# Interface mutations in a calmodulin-2 minibinder

The target is calmodulin-2, a eukaryotic calcium sensor whose two lobes wrap around helical partners. The binding site spans both lobes and consists mainly of helical surfaces rich in methionine and phenylalanine, bordered by glutamates.

Target sequence: MADQLTEEQIAEFKEAFSLFDKDGNGNITTKELGTVMRSLGQNPTEGELQDMINEVDADGNGTIDFPEFLTMMARKMKDTDSEEEIREAFKVFDKDGNGFISAAELRHVMTNPGEKLTDEEVDEMIREADIDGDGQVNYEEFVKMMTSK

The starting design is a 64-residue minibinder with two helices.

Starting sequence: SREVRRLRRLTKASALGAIISAFLYLLAKSKGSSEEEINFYKSKAKIYLYFYMYYEERYMKAKQ

Structure prediction before any mutation:
């Protein structure tokens, strides 16, 4: 499988997730998932939580093994490694269809309810993507930069 | 150094954004939400994942 996460990548995602899971036991129950989703302003039913876990839980044991979740999500979110896939993801947020997303618009998109990212962190990401420094993100150029390495 | 700490912070922030967006995607699918809403969260998760890959690579280089 070409899209498997390394052990270090798994550890990095687990550290980020620990902001929502103080028990840190490596398995996510419907109770823990419900706590996370409610902190994000959602109110899922128990059945919806179970559906979410079932999407990930290949072993059928009723919990999410955190490394398995990350591997599956990386696979689903990174279906193919083409510039077209990345460009299409950005295009969803390009209201004008002109190949650009304003810095203000991208900032709005990258904010989730209950999210722990600071304004400074978002600004730094936007500054990185704004290659020309003009307040407009040319996402086609940014996609090329991300994939040319 | 200051750059290494910056890169680590942005790597973690991108990972968190990706995780949150992925969970919102799964919930939208479970609720039977519109394809537009489902694709919104899927695309957001992809963007965060791409930022994560970008920062994580640079973090690994900078910390060695």
């Amino acid at each position: 499988m070409a899209d498997q996460l390394t052990e270090e990548q798994i550890a990095e995602f687990k550290e980020a997730f620990s902001l929502f899971d103080k028990d840190g036991n490596g398995n996510i129950t419907t109770k823990e998932l419900g706590t996370v989703m409610r902190s994000l302003g959602q109110n899922p039913t128990e059945g919806e939580l179970q559906d979410m876990i079932n999407e990930v839980d290949a072993d059928g044991n009723g919990t999410i093994d955190f490394p398995e979740f990350l591997t599956m999500m990386a696979r689903k979110m990174k279906d193919t490694d083409s510039e077209e896939e990345i460009r299409e993801a950005f295009k969803v947020f390009d209201k004008d269809g002109n190949g650009f997303i304003s810095a203000a618009e991208l900032r709005h998109v990258m904010t989730n309810p209950g999210e722990k990212l600071t304004d400074e962190e978002v600004d730094e990401m936007i500054r990185e993507a704004d290659i020309d420094g003009d307040g407009q993100v040319n996402y086609e150029e940014f996609v090329k930069m991300m994939t040319s390495k | 150094s200051r750059e290494v700490r910056r890169l680590r912070r942005l790597t973690k922030a991108s990972a968190l954004g990706a995780i949150i967006s992925a969970f919102l995607y799964l919930l939208a699918k479970s609720k039977g939400s519109s394809e537009e809403e489902i694709n919104f969260y899927k695309s957001k998760a992809k963007i965060y994942l791409y930022f994560y890959m970008y920062y994580e690579e640079r973090y690994m280089k900078a910390k060695q």

All structures here are computer models, and the effects on binding are predicted from them rather than measured. Each candidate is made from, and compared with, the baseline, meaning the best design so far. Mutations are always in the binder.

## 1. Leu26Gln/Leu27Glu

Leu26Gln/Leu27Glu is expected to reduce affinity relative to the starting design. Both helix 1 leucines lie against target Met52, and Leu27 also reaches target Met37, Pro44 and Glu48. The candidate cannot be placed reliably, but polar side chains plausibly cover these methionines poorly, and the new carboxylate may repel Glu48.

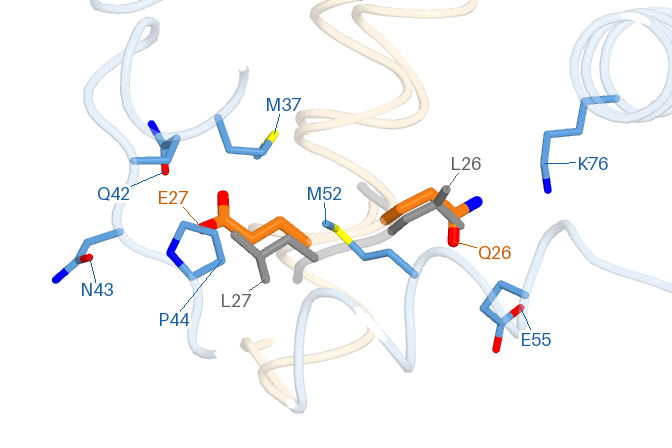
Leu26Gln/Leu27Glu, with old side chains in gray, new ones in orange and target residues, including Met37, Pro44, Met52 and Glu55, in blue. In every panel, a dashed line is a polar contact in that particular model; a bond that most other predictions lack is treated as absent in the text.

## 2. Ser43Glu/Glu56His

With Ser43Glu/Glu56His, the design is more likely to bind, by the model, and becomes the baseline. On helix 2, position 43 keeps its contacts with target Ala89, Val92 and Phe93. Binder Glu56 sits close to the like-charged target Glu12, whereas His56 hydrogen-bonds to it and touches target Glu8 and Gln9. Relief of repulsion is a reasonable explanation, although the two mutations are not tested separately.

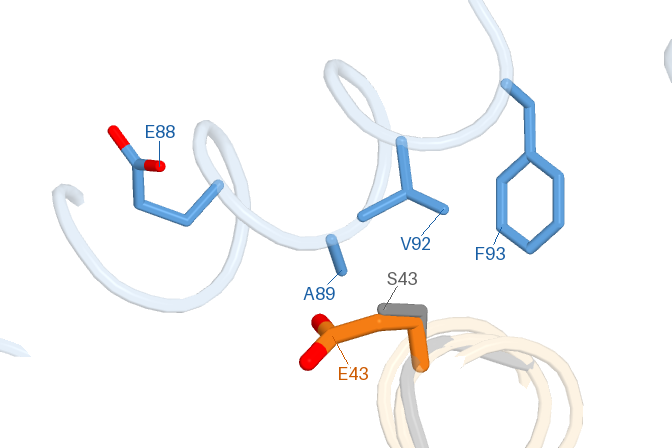
Ser43Glu beside target Glu88, Ala89, Val92 and Phe93.

## 3. Tyr55Leu

Tyr55Leu leaves predicted affinity about the same and is not retained. Leucine preserves the helix 2 contacts with target Met125 and Glu128 but gives up the tyrosine's hydrogen bond to Glu128. That bond may contribute little, or small rearrangements elsewhere may offset its loss.

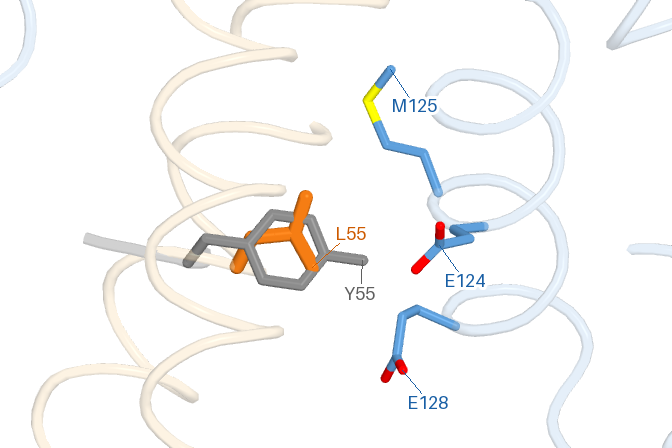
Tyr55Leu near target Glu124, Met125 and Glu128.

## 4. Phe23Gln/Lys46Asn

The Phe23Gln/Lys46Asn candidate is far less likely to bind, by the model. In the baseline, binder Phe23 occupies a hydrophobic pocket formed by target Phe17, Leu33, Met37, Met52 and Phe69, while binder Lys46 makes a salt bridge to target Glu85. No dependable pose emerges for the candidate. Burying an amide and removing a charge pair could both be costly.

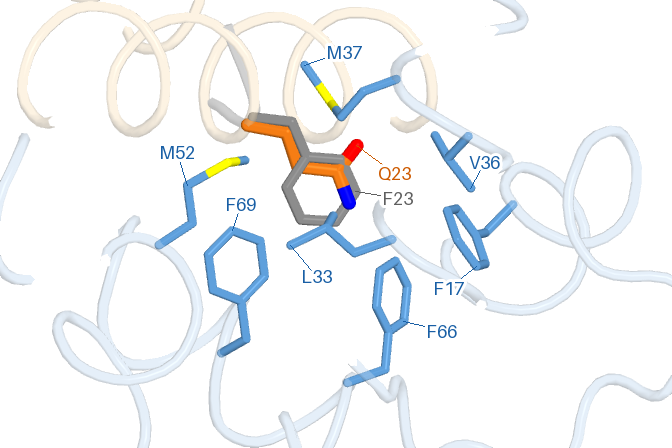
Phe23Gln, overlaid on the baseline pose, among target Phe17, Leu33, Met37, Met52 and Phe69.

## 5. Phe23Tyr/Ile47Arg

Phe23Tyr/Ile47Arg is expected to reduce affinity sharply. Binder Phe23 faces the target's N-terminal lobe, and Ile47 rests on Ala89, Phe90 and Phe93 of its C-terminal lobe. The new contacts are uncertain, but a hydroxyl in one nonpolar site and a charge in the other would probably shed water without finding polar partners.

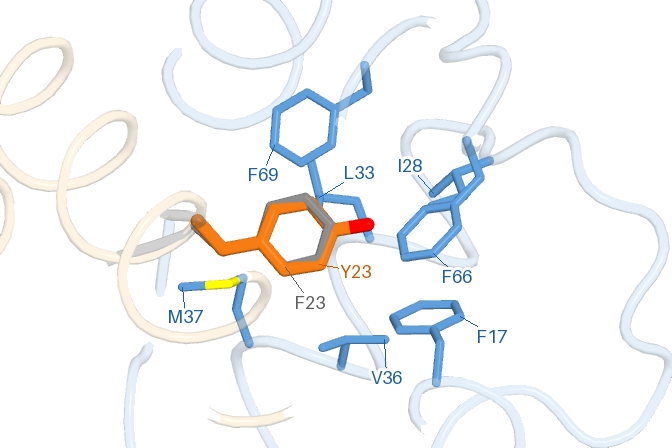
Phe23Tyr, overlaid on the baseline pose, with target Phe17, Ile28, Leu33, Met37 and Phe69.

## 6. Glu43Phe/Lys44Val

By the model, Glu43Phe/Lys44Val makes binding less likely. Position 43 moves from target Ala89, Val92 and Phe93 to Ile86 and Phe90. Binder Val44 touches target Val109 but cannot reproduce the lysine's hydrogen bonds to that residue's backbone and to target Asn112. The added hydrophobic surface apparently does not compensate for what is lost.

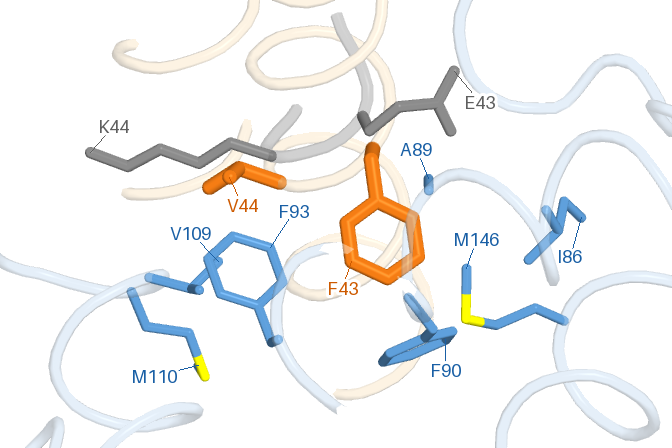
Glu43Phe/Lys44Val facing target Ile86, Phe90, Phe93 and Val109.

## 7. Leu16Pro/Ile19Leu

Lower affinity is expected for Leu16Pro/Ile19Leu. Binder Leu16 spans target Ala16, Phe20, Lys116 and Leu117, linking the lobes, whereas proline reaches only Ala16. Binder Leu19 stays against target Phe13 and Phe17. Proline also lacks the backbone amide hydrogen that a helix uses, making it the likelier cause, though this is not isolated.

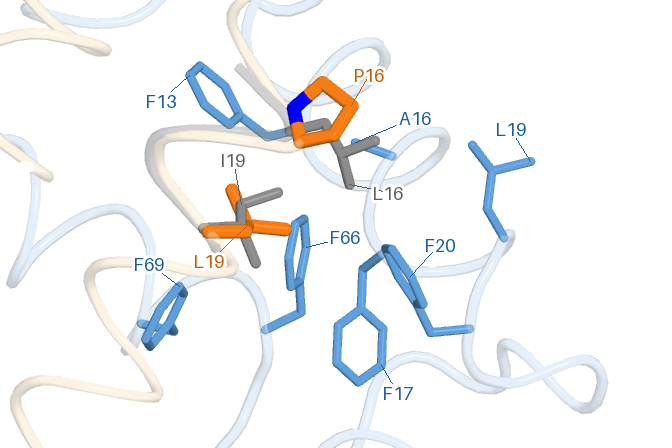
Leu16Pro/Ile19Leu alongside target Phe13, Ala16, Phe17, Phe20 and Phe69.

## 8. Leu10Val/Ala18Leu

Leu10Val/Ala18Leu yields a design that the model finds less likely to bind. Binder Leu10 lies against target Glu124 and Met125, but the shorter valine only grazes Met125. Leucine at binder position 18 meets target Phe13 more fully than alanine does. The pose shifts and binder Arg9 loses its salt bridge to target Glu124, suggesting that redistributing bulk unsettles helix 1.

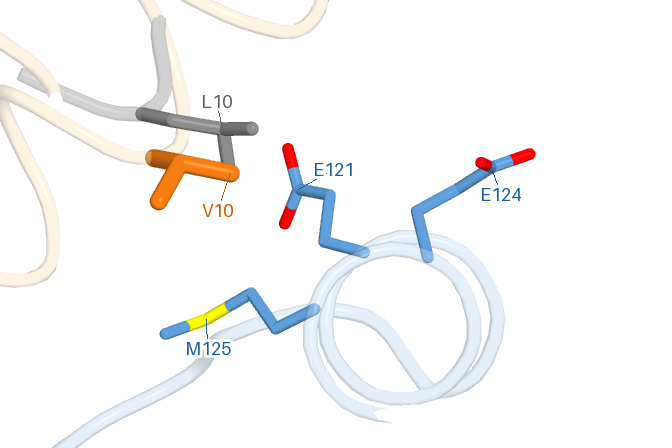
Leu10Val next to target Glu121, Glu124 and Met125.

## 9. Arg8Leu/Leu26His

Arg8Leu/Leu26His is expected to lower affinity. Binder Leu8 forfeits the arginine's salt bridge to target Glu15 and makes only glancing contact with target Glu12. Binder His26 gains a hydrogen bond to target Glu55 but leaves target Met52. The new bond seems insufficient to replace the charge pair and the nonpolar contact.

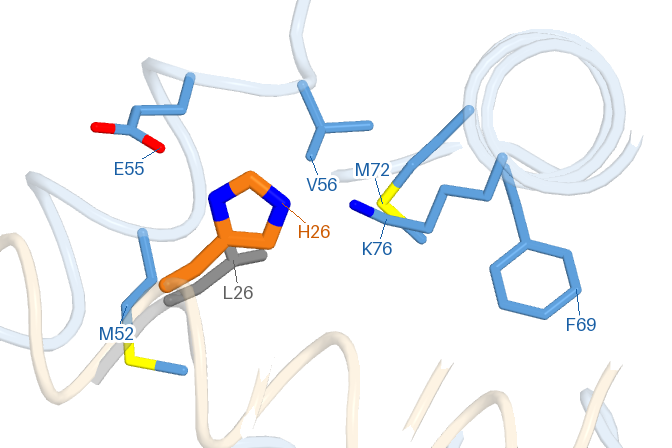
Leu26His with target Met52, Glu55, Val56 and Met72.

## 10. Ile19Val/Glu43Ser

Ile19Val/Glu43Ser is expected to enhance affinity, and this candidate becomes the baseline. Binder Ile19 contacts target Phe13, Phe17 and Phe66, whereas valine settles against Ala16, Phe20 and Phe69. Binder Ile20 and Phe23 also gain contacts, so the smaller side chain may let helix 1 seat better. Position 43 returns to its starting serine with the same partners, and its share of the gain is unresolved.

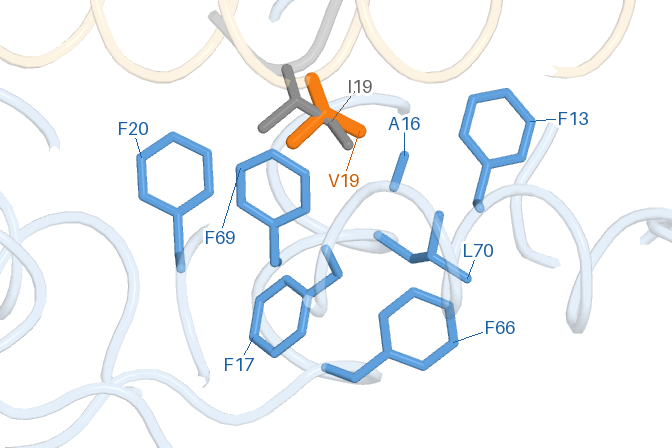
Ile19Val among target Phe13, Ala16, Phe17, Phe20, Phe66 and Phe69.

## 11. Ile20Gln

Ile20Gln alone makes the design far less likely to bind, by the model. The isoleucine fits against target Leu19, Leu40 and Lys116. Glutamine lies among target Phe20, Leu40 and Glu115 without forming a hydrogen bond to them, so an unsatisfied amide is a probable cost. The salt bridge from binder Lys31 to target Glu48 also disappears.

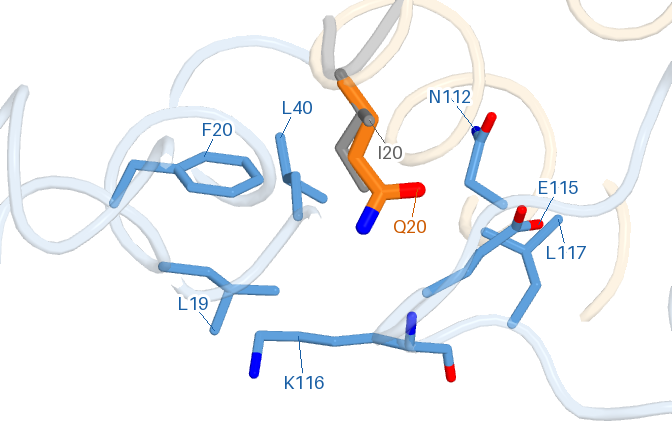
Ile20Gln near target Leu19, Phe20, Leu40, Glu115 and Lys116.

## 12. Tyr25Glu

The model rates Tyr25Glu as more likely to bind, and the mutation joins the baseline. On helix 1, the tyrosine leans on target Lys76 and Met77, while glutamate forms a salt bridge with Lys76. Although calmodulin is acidic overall, matching this local positive charge appears to be worth more than the aromatic contact.

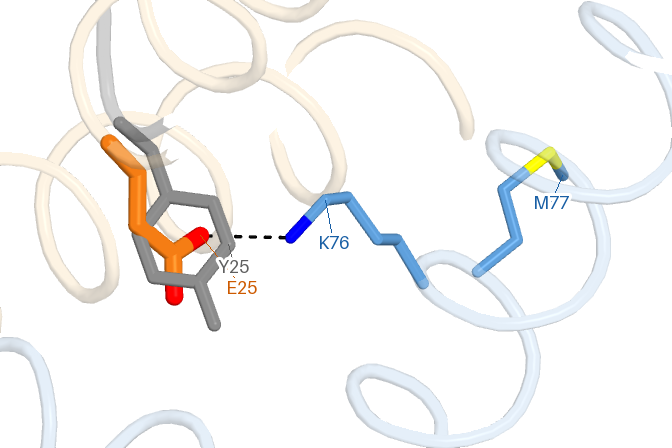
Tyr25Glu beside target Lys76 and Met77.

## 13. Lys44Val/Tyr52Gln

A reduction in affinity is expected from Lys44Val/Tyr52Gln. Binder Val44 touches target Phe93 and Pro113 but again lacks the hydrogen bonds to target Val109 and Asn112. Binder Gln52 hydrogen-bonds to target Gln9 and Glu12, yet loses the ring's contacts with target Phe13 and Met77. Both candidates carrying Val44 fall behind, which suggests a role for the lysine without isolating it.

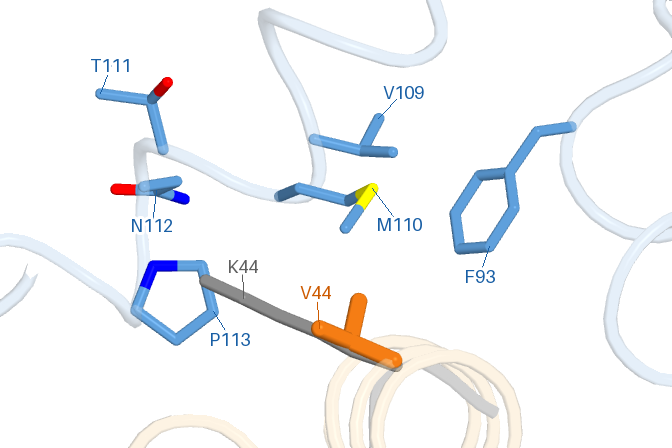
Lys44Val with target Phe93, Val109, Met110, Asn112 and Pro113.

## 14. Phe51Leu/Tyr52Met

With Phe51Leu/Tyr52Met, binding is much less likely, by the model. In the baseline, binder Phe51 engages target Met110, Met125 and Phe142, and binder Tyr52 engages target Glu12, Phe13 and Met77. The candidate docks differently, with its Leu51 on target Ala89, Val92 and Phe93 and its new methionine on the target's own Met52. The adjacent rings may together help orient helix 2.

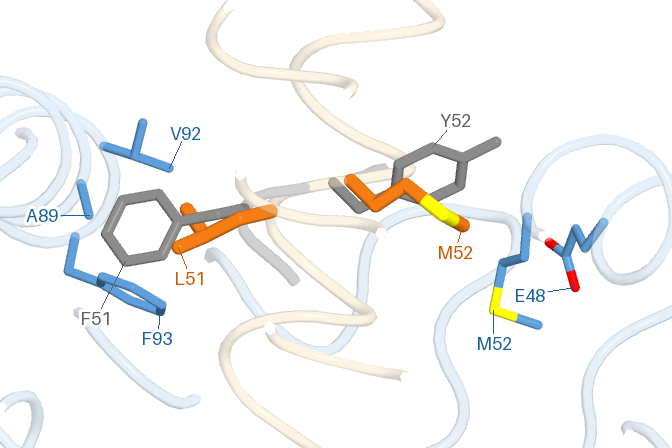
Phe51Leu/Tyr52Met, with the baseline binder overlaid on the new pose, near target Glu48, Met52, Ala89, Val92 and Phe93.

## 15. Phe23Leu

Phe23Leu is expected to reduce affinity. The ring now contacts target Phe20, Leu33, Met52, Ile64, Phe69 and Met72, whereas leucine reaches only target Phe20 and Met37. Hydrophobicity alone thus seems insufficient, and the pocket probably calls for the size and shape of phenylalanine.

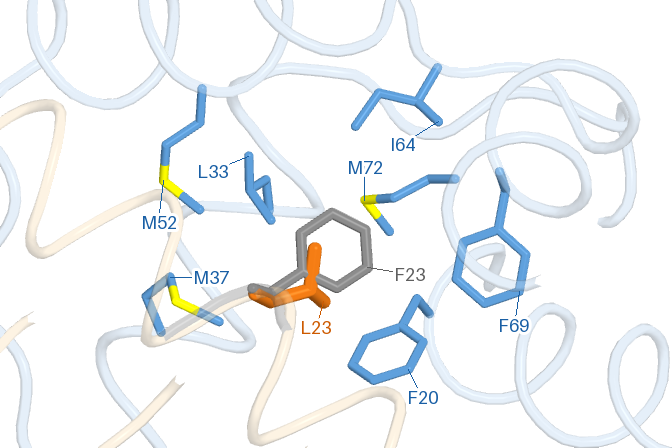
Phe23Leu surrounded by target Phe20, Leu33, Met37, Met52, Ile64, Phe69 and Met72.

## 16. Lys12Arg/Leu27Phe

Lys12Arg/Leu27Phe is about as likely to bind as the baseline, by the model, and is not adopted. Arginine preserves the salt bridge to target Glu15. Binder Phe27 keeps the leucine's contacts with target Gln42, Pro44 and Met52 and adds Met37 and Glu48. That gain may be cancelled nearby, where binder Ser30 loses its hydrogen bond to target Asp51 and binder Lys31 its salt bridge to target Glu48.

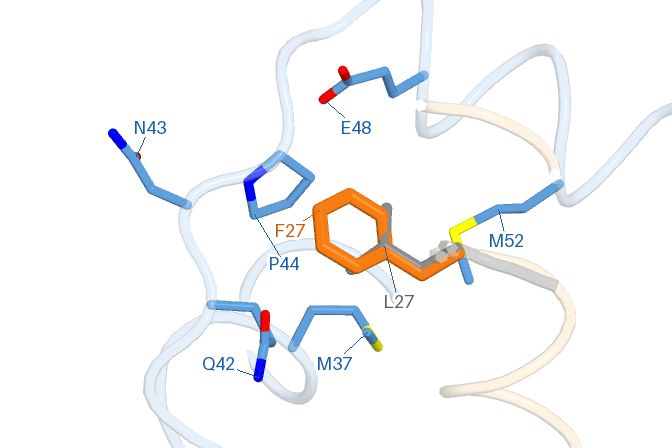
Leu27Phe facing target Met37, Gln42, Pro44, Glu48 and Met52.

## Best design and target preferences

The best design overall is candidate 12, which differs from the start by Ile19Val/Tyr25Glu/Glu56His. By the model, it is far more likely to bind than the starting design, and its interface is predicted with confidence.

Final sequence: SREVRRLRRLTKASALGAVISAFLELLAKSKGSSEEEINFYKSKAKIYLYFYMYYHERYMKAKQ

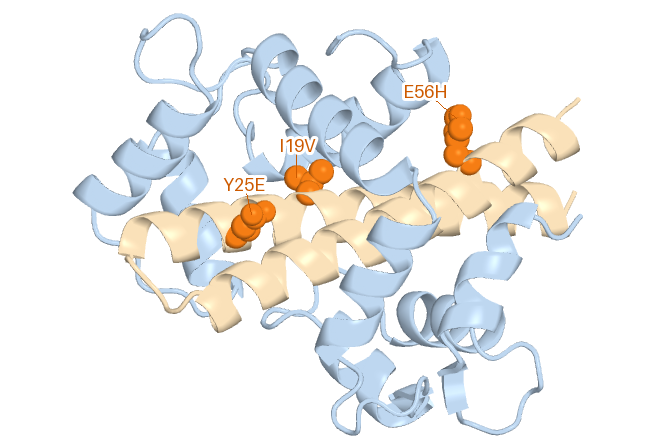
The whole final complex, with the target in pale blue, the binder in pale orange and the Ile19Val/Tyr25Glu/Glu56His side chains as orange spheres.

The predictions favor a binder that presents well-fitted hydrophobic side chains to both lobes. On helix 1, single mutations support phenylalanine at position 23 and nonpolar isoleucine at 20. Paired mutations point, less directly, to leucines at 10, 16 and 26, a compact valine at 19, and leucine or phenylalanine at 27. On helix 2, they point to Ile47 and the aromatic pair Phe51 and Tyr52, while position 55 accepts either tyrosine or leucine.

Around this core, the predictions favor polar groups matched to their local partners: an acid at binder position 25 for target Lys76, histidine rather than glutamate at 56 for target Glu12, and basic residues facing target Glu15 and Glu85. They also lean toward keeping binder Lys44 for its hydrogen bonds. The changes to avoid are polar or charged groups in the hydrophobic sites, smaller replacements for the central aromatic residues, proline within helix 1, and like charges facing each other across the interface.